Sequence variants of a minibinder against the doublecortin domain of human oxygen-regulated protein 1

The binder covered a patch of the doublecortin domain of human oxygen-regulated protein 1 made up of a helix bearing aspartates, a loop displaying prolines and a phenylalanine, and a basic flank of arginines beside a histidine. All structures and outcomes described here were computed predictions, not measurements.

Target sequence: KRISFYKSGDPQFGGVRVVVNPRSFKSFDALLDNLSRKVPLPFGVRNISTPRGRHSITRLEELEDGESYLCSHGRKVQPVDLD

Starting binder, a helical protein of 91 residues: SSKERLGRALVGMLREVLRGATPEQKLLREQVEFLIEDVENAESAEEMLRIVEGYLRRMRAHKSEEVAKDIERLVEVVARMVEVAERVVGQ

The two are predicted to dock like this:
């Protein structure tokens, strides 16, 4: 799966595209570790959510190919317009 | 139980950080509260260890020179929390 990850509350951040499959990441924690190196959040990436911030993603299989998600430091996210 | 004692110890350490934080340190306070919630919701000492280890790795994944001293202080506390949790979980 090719998935785009953006930073909550920051439309200036251009996002990162990540290939997510069982060989790339053995666990959801491993994905969070990788994103924490790439997405500039002060305390690292703690949450991944849908673009409107209504649903938190907690498992790798919940991610959908070609979709975009927000990275945030908490459960509350600030929506970002993803043009 | 060992889970309950570990949880109280870790939450106690986190509450000390909150007590020292000012109202203007909103991000720090939010992160500490989130970690308290995660520790309190954990079902085992092993889960608590996994949680605090993850926090530590993710906070260290950035170059912390660009972040406030608040983040450096939290990293130090969480590193100590990992040590405490490791003693309970491992040996």
């Amino acid at each position: 799966k090719r998935i785009s990850f953006y930073k909550s509350g920051d439309p200036q951040f251009g996002g990162v595209r990540v290939v997510v499959n069982p060989r790339s990441f053995k666990s959801f924690d491993a994905l969070l570790d990788n994103l924490s190196r790439k997405v500039p959040l002060p305390f690292g990436v703690r949450n991944i959510s849908t673009p409107r911030g209504r649903h938190s993603i907690t498992r790798l299989e919940e991610l959908e190919d070609g979709e975009s998600y927000l990275c945030s430091h908490g459960r509350k996210v600030q929506p970002v317009d993803l043009d | 139980s060992s889970k309950e004692r570990l949880g109280r110890a870790l939450v106690g350490m986190l509450r000390e950080v909150l007590r020292g934080a000012t109202p203007e340190q909103k991000l720090l306070r939010e992160q500490v509260e989130f970690l308290i919630e995660d520790v309190e919701n954990a079902e085992s000492a092993e889960e608590m260890l996994r949680i605090v280890e993850g926090y530590l790795r993710r906070m260290r994944a950035h170059k912390s020179e660009e972040v406030a001293k608040d983040i450096e202080r939290l990293v130090e506390v969480v590193a100590r929390m990992v040590e405490v949790a490791e003693r309970v979980v491992g040996q």

(1) The first candidate changed binder glutamine 31 to tyrosine, tyrosine 55 to arginine and isoleucine 71 to arginine. Gln31 had touched target Phe43 and hydrogen-bonded to His73, Tyr55 had hydrogen-bonded to target Arg46, and Ile71 had rested on target Pro42 and Phe43. The candidate scored above the start and became the best design so far. Tyr31 lay against target Phe43 and Arg46, while Arg55 and Arg71 hydrogen-bonded to the target backbone at Val45 and Pro42, respectively. These bonds may have outweighed the repulsion between Arg55 and target Arg46, although no edit was tested alone.

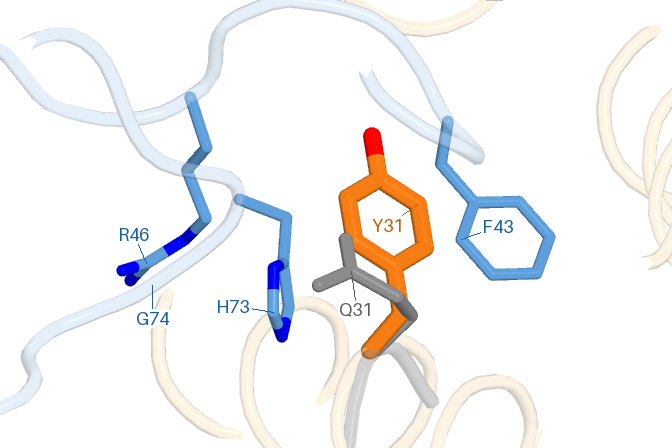
Binder glutamine 31 to tyrosine, with the old side chain in gray, the new one in orange, and target Phe43, Arg46, His73 and Gly74 in blue. Throughout, dashed lines are the polar contacts of just the one model drawn; a bond that most other predictions lack is treated as absent in the text.

(2) Binder leucine 27 was changed to glutamine and phenylalanine 34 to aspartate. Leu27 had touched target Pro42, and Phe34 had lain against target Arg46 and Gly74. The pair was predicted to be harmless but no improvement, and was not kept. Gln27 met target His73 and Asp34 formed a salt bridge with target Arg75, while binder Glu30 lost its hydrogen bond to His73. The charge pairing may only have offset the contacts given up.

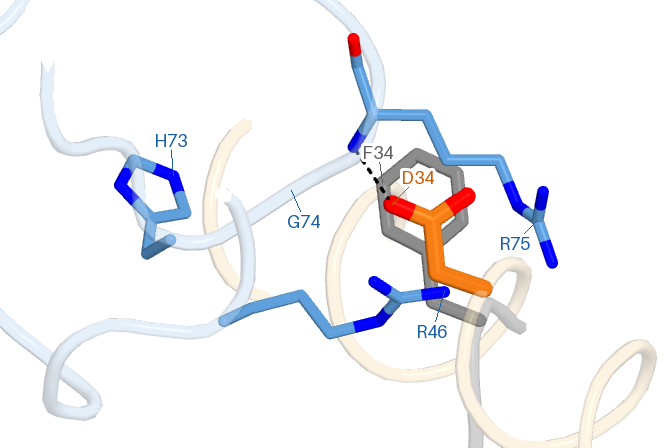
Binder phenylalanine 34 to aspartate, with target Arg46, His73, Gly74 and Arg75.

(3) This candidate changed binder phenylalanine 34 to glutamine, alanine 61 to lysine and histidine 62 to serine. Phe34 had contacted target Arg46 and Gly74, Ala61 target Ser36 and Arg37, and His62 the target loop from Pro40 to Pro42. It scored about level with the best design so far and was set aside. Gln34 added a hydrogen bond to the backbone of target Arg75, and Ser62 preserved the histidine's bond to that of target Leu41. Lys61 brought positive charge close to target Arg37, possibly cancelling a gain.

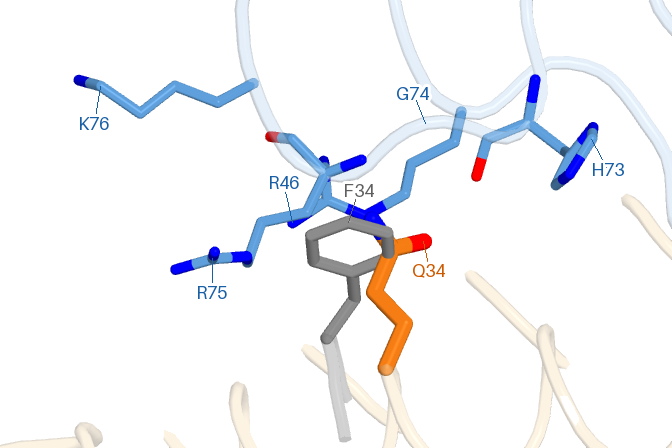
Binder phenylalanine 34 to glutamine, with target Arg46 and His73 to Lys76.

(4) Binder phenylalanine 34 to aspartate was combined with histidine 62 to threonine, replacing the rings that had met target Arg46 and Gly74 and the target's proline-containing loop, respectively. Predicted affinity increased, and both edits were carried forward. Asp34 formed a salt bridge with target Arg46 and a hydrogen bond to the backbone of Arg75. Thr62 kept the backbone bond to target Leu41, which binder Ser64 now also touched. An acid plausibly suited the basic flank, but Asp34 had brought no net gain in candidate 2, so neither edit could be credited alone.

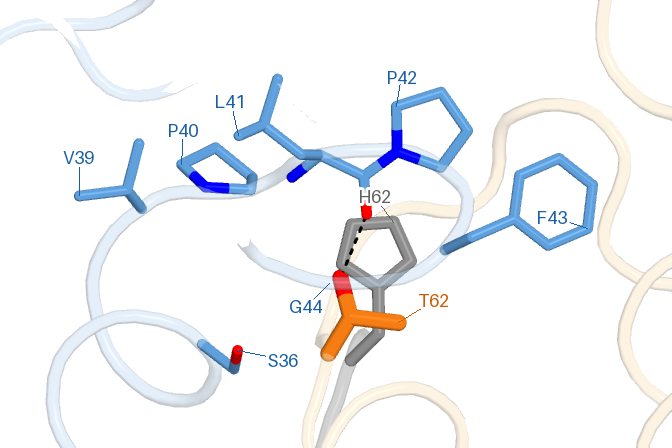
Binder histidine 62 to threonine, with target Ser36 and Val39 to Gly44.

(5) Binder arginine 58 was changed to asparagine and arginine 71 to tryptophan. Arg58 had formed salt bridges with target Asp29 and Asp33 while lying along Leu32 and Ser36; Arg71 had bonded to the backbone of target Pro42 and touched Phe43. The candidate scored far below the best design so far and was dropped. The binder could not be placed reliably, so no new contacts could be read. Asparagine lacks arginine's reach and charge, and tryptophan may have fitted the target loop poorly; either could have contributed.

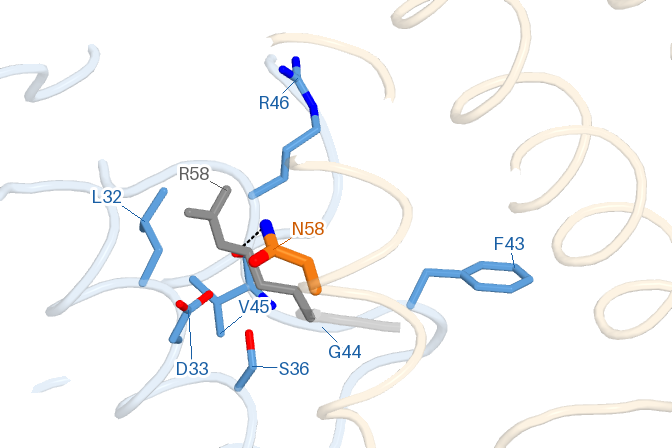
Binder arginine 58 to asparagine, with target Leu32, Asp33, Ser36 and Phe43 to Arg46.

(6) The next edits were binder leucine 35 to phenylalanine, glutamate 40 to glutamine and glutamate 43 to arginine. None of the old residues had consistently touched the target. Predicted affinity was essentially unchanged, and the edits were not retained. The new side chains also made no lasting contact, which probably explained the tolerance.

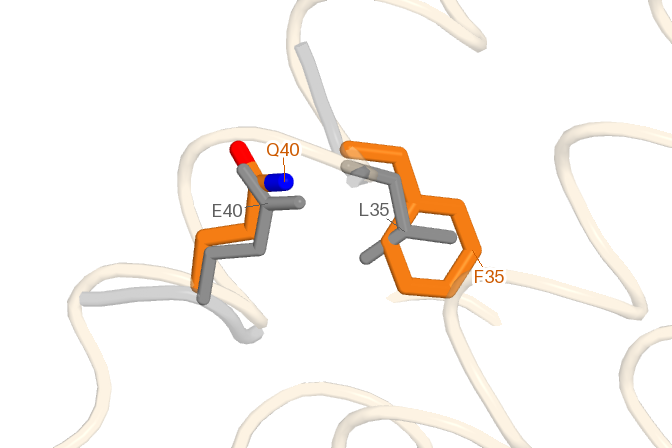
Binder leucine 35 to phenylalanine and glutamate 40 to glutamine, with no target residue near enough to draw.

(7) Binder arginine 57 was changed to tyrosine and valine 67 to methionine. Arg57 had formed a salt bridge with target Asp33, and Val67 had touched target Phe43. The pair was predicted to be harmful and was discarded. Tyr57 still lay against target Asp33 and hydrogen-bonded to Arg37, while Met67 reached target Pro42 as well as Phe43. The lost charge pairing was a plausible cause, although the methionine could not be excluded.

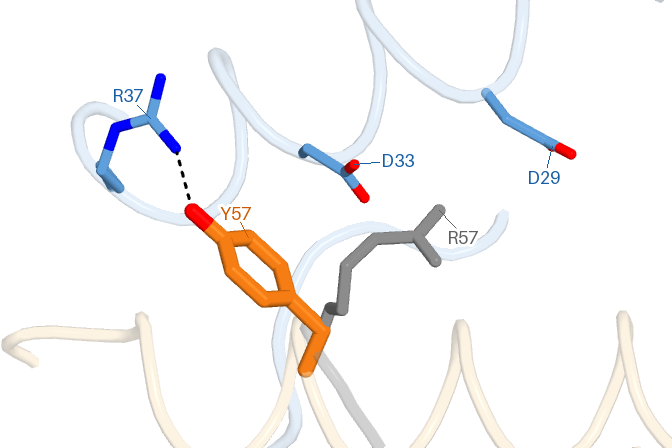
Binder arginine 57 to tyrosine, with target Asp29, Asp33 and Arg37.

(8) This candidate changed binder tyrosine 31 to isoleucine and arginine 58 to histidine. Tyr31 had rested on target Phe43, and Arg58 had bridged target Asp29 and Asp33. It came out far behind in the prediction and was not kept. Ile31 touched target Phe43 and His73. His58 hydrogen-bonded to target Asp33 and the Val45 backbone but formed no salt bridge, suggesting that a shorter, mostly neutral side chain was a poor substitute beside the aspartates.

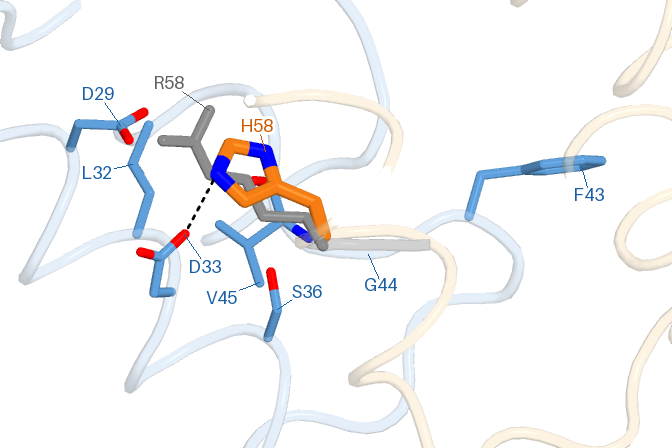
Binder arginine 58 to histidine, with target Asp29, Leu32, Asp33, Ser36 and Val45.

(9) Binder tyrosine 31 was changed to phenylalanine and arginine 58 to methionine, again replacing partners of target Phe43 and of the target aspartates. Predicted affinity decreased sharply, and the edits were dropped. Phe31 stayed on target Phe43, whereas Met58 touched only target Leu32. Methionine mimics arginine's nonpolar stem without its charged tip, so the missing salt bridges were the likelier cause, though position 31 had changed too.

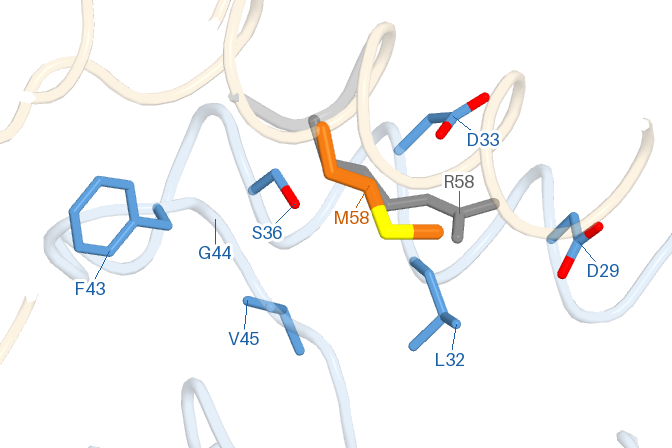
Binder arginine 58 to methionine, with target Asp29, Leu32, Asp33 and Ser36.

(10) Binder alanine 61 to histidine was paired with arginine 71 to isoleucine. Ala61 had sat against target Ser36 and Arg37, and Arg71 against target Pro42 and Phe43. The pair was predicted to be very harmful and was set aside. His61 added a hydrogen bond to target Arg37, but binder Arg57 no longer packed against target Asp33. Ile71, the starting residue, touched target Phe43 without bonding to the Pro42 backbone. That loss, or a poor fit of the rigid histidine ring against the target helix, may have been responsible.

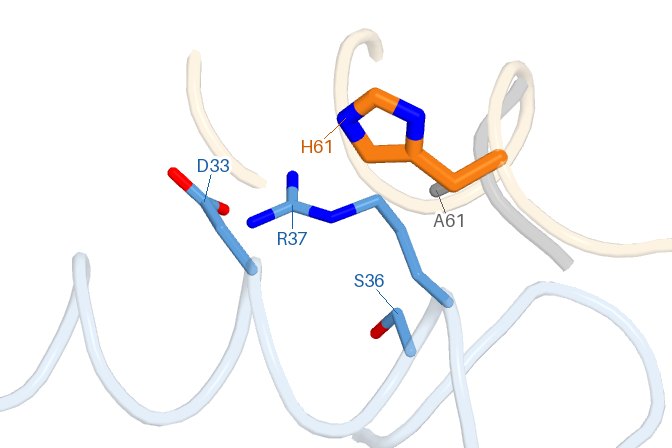
Binder alanine 61 to histidine, with target Asp33, Ser36 and Arg37.

(11) Binder arginine 15 was changed to glutamate and glutamate 37 to methionine. Neither had held a persistent target contact in the best design so far. The candidate came out about even in the prediction and was not adopted. Glu15, in the binder's first helix, stayed out of the interface. Met37 touched target Arg75, apparently to little effect.

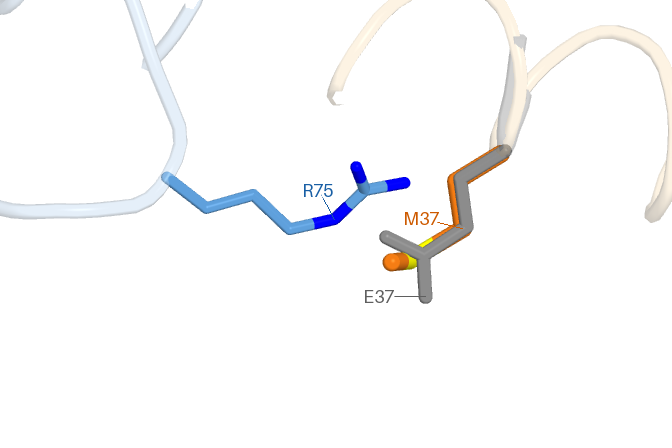
Binder glutamate 37 to methionine, with target Arg75.

(12) This candidate changed binder leucine 35 to phenylalanine and arginine 73 to alanine, both at positions without regular target contact. It scored about the same as the best design so far, which was retained. Neither new residue engaged the target, and the contact shifts elsewhere seemed to have little net effect.

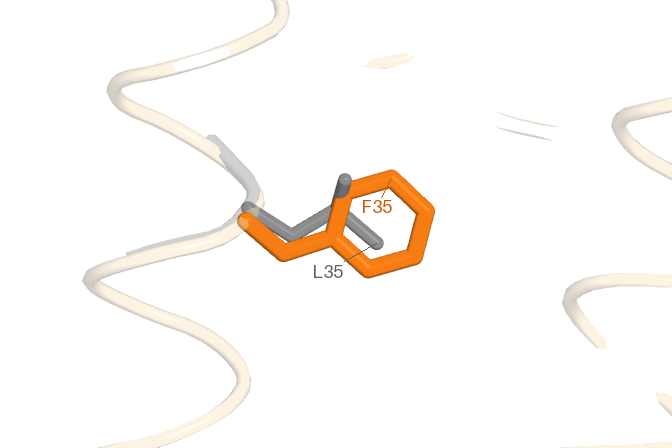
Binder leucine 35 to phenylalanine, with no target residue near enough to draw.

(13) Binder aspartate 38 was changed to glutamate and glutamate 66 to valine. Asp38 had formed a salt bridge with target Arg46, and Glu66 had lain against target Pro42. The candidate came out slightly ahead in the prediction, and both edits were kept. Glu38 only grazed target Arg46, Val66 rested on target Pro42, and binder Leu27 regained contact with target Pro42 and His73. A nonpolar valine may have suited the proline ring, but with a salt bridge lost, the contacts did not clearly explain the small gain.

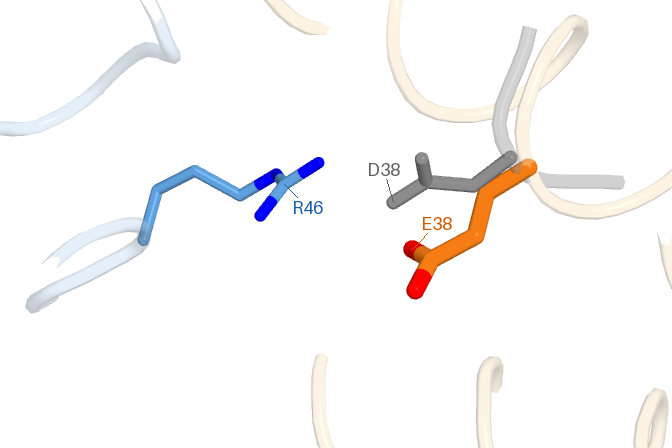
Binder aspartate 38 to glutamate, with target Arg46.

(14) Binder arginine 58 was changed to glutamate, threonine 62 to phenylalanine and serine 64 to tryptophan. Arg58 had paired with target Asp29 and Asp33, Thr62 had bonded to the backbone of target Leu41, and Ser64 had touched target Pro40 and Leu41. The candidate scored far below the best design so far and was discarded. The prediction gave no dependable arrangement of the complex. Glutamate was probably repelled by the aspartates, and the large rings may have crowded the target loop.

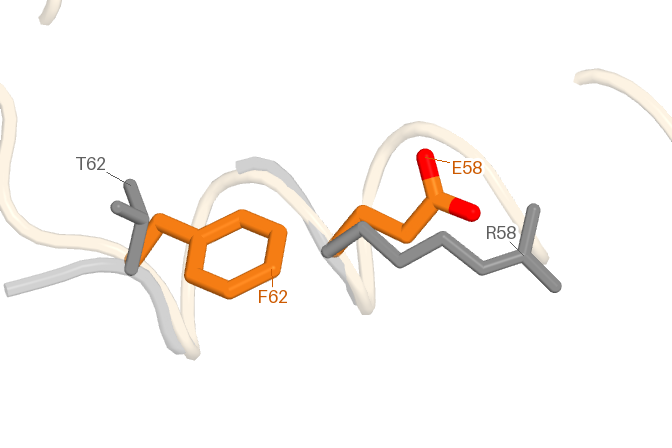
Binder arginine 58 to glutamate and threonine 62 to phenylalanine, with the old binder superimposed on the new pose and no target residue near enough to draw.

Candidate 13 was the best design overall, scoring far above the start with a confidently predicted interface. It differed from the start by carrying Tyr31, Asp34, Glu38, Arg55, Thr62, Val66 and Arg71.

Final binder sequence: SSKERLGRALVGMLREVLRGATPEQKLLREYVEDLIEEVENAESAEEMLRIVEGRLRRMRATKSEVVAKDRERLVEVVARMVEVAERVVGQ

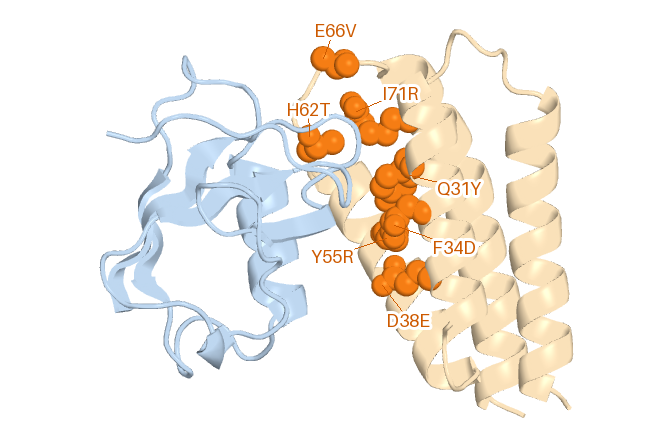
The final complex, with the target in pale blue, the binder in pale orange and the side chains that differ from the start as orange spheres.

Against the target's helix, the predictions favored long, positively charged side chains: binder Arg50, Arg57 and Arg58 paired with target Asp29, Asp33 or both. Every candidate lacking Arg58 fell far behind, although each carried other edits. Around target Pro42 and Phe43, they favored nonpolar or aromatic side chains at binder positions 27, 28, 31, 59, 66, 67 and 74, together with hydrogen-bond donors to the loop's backbone, as in binder Thr62 and Arg71. Facing target Arg46 and Arg75, the best design used the acids Asp34 and Glu37, although this flank tolerated several chemistries. Edits away from the interface made little difference. The changes to avoid, all judged in combinations, were loss of positive charge at binder position 57 or 58, replacement of Arg71, histidine at 61, and large aromatic side chains at 62 and 64.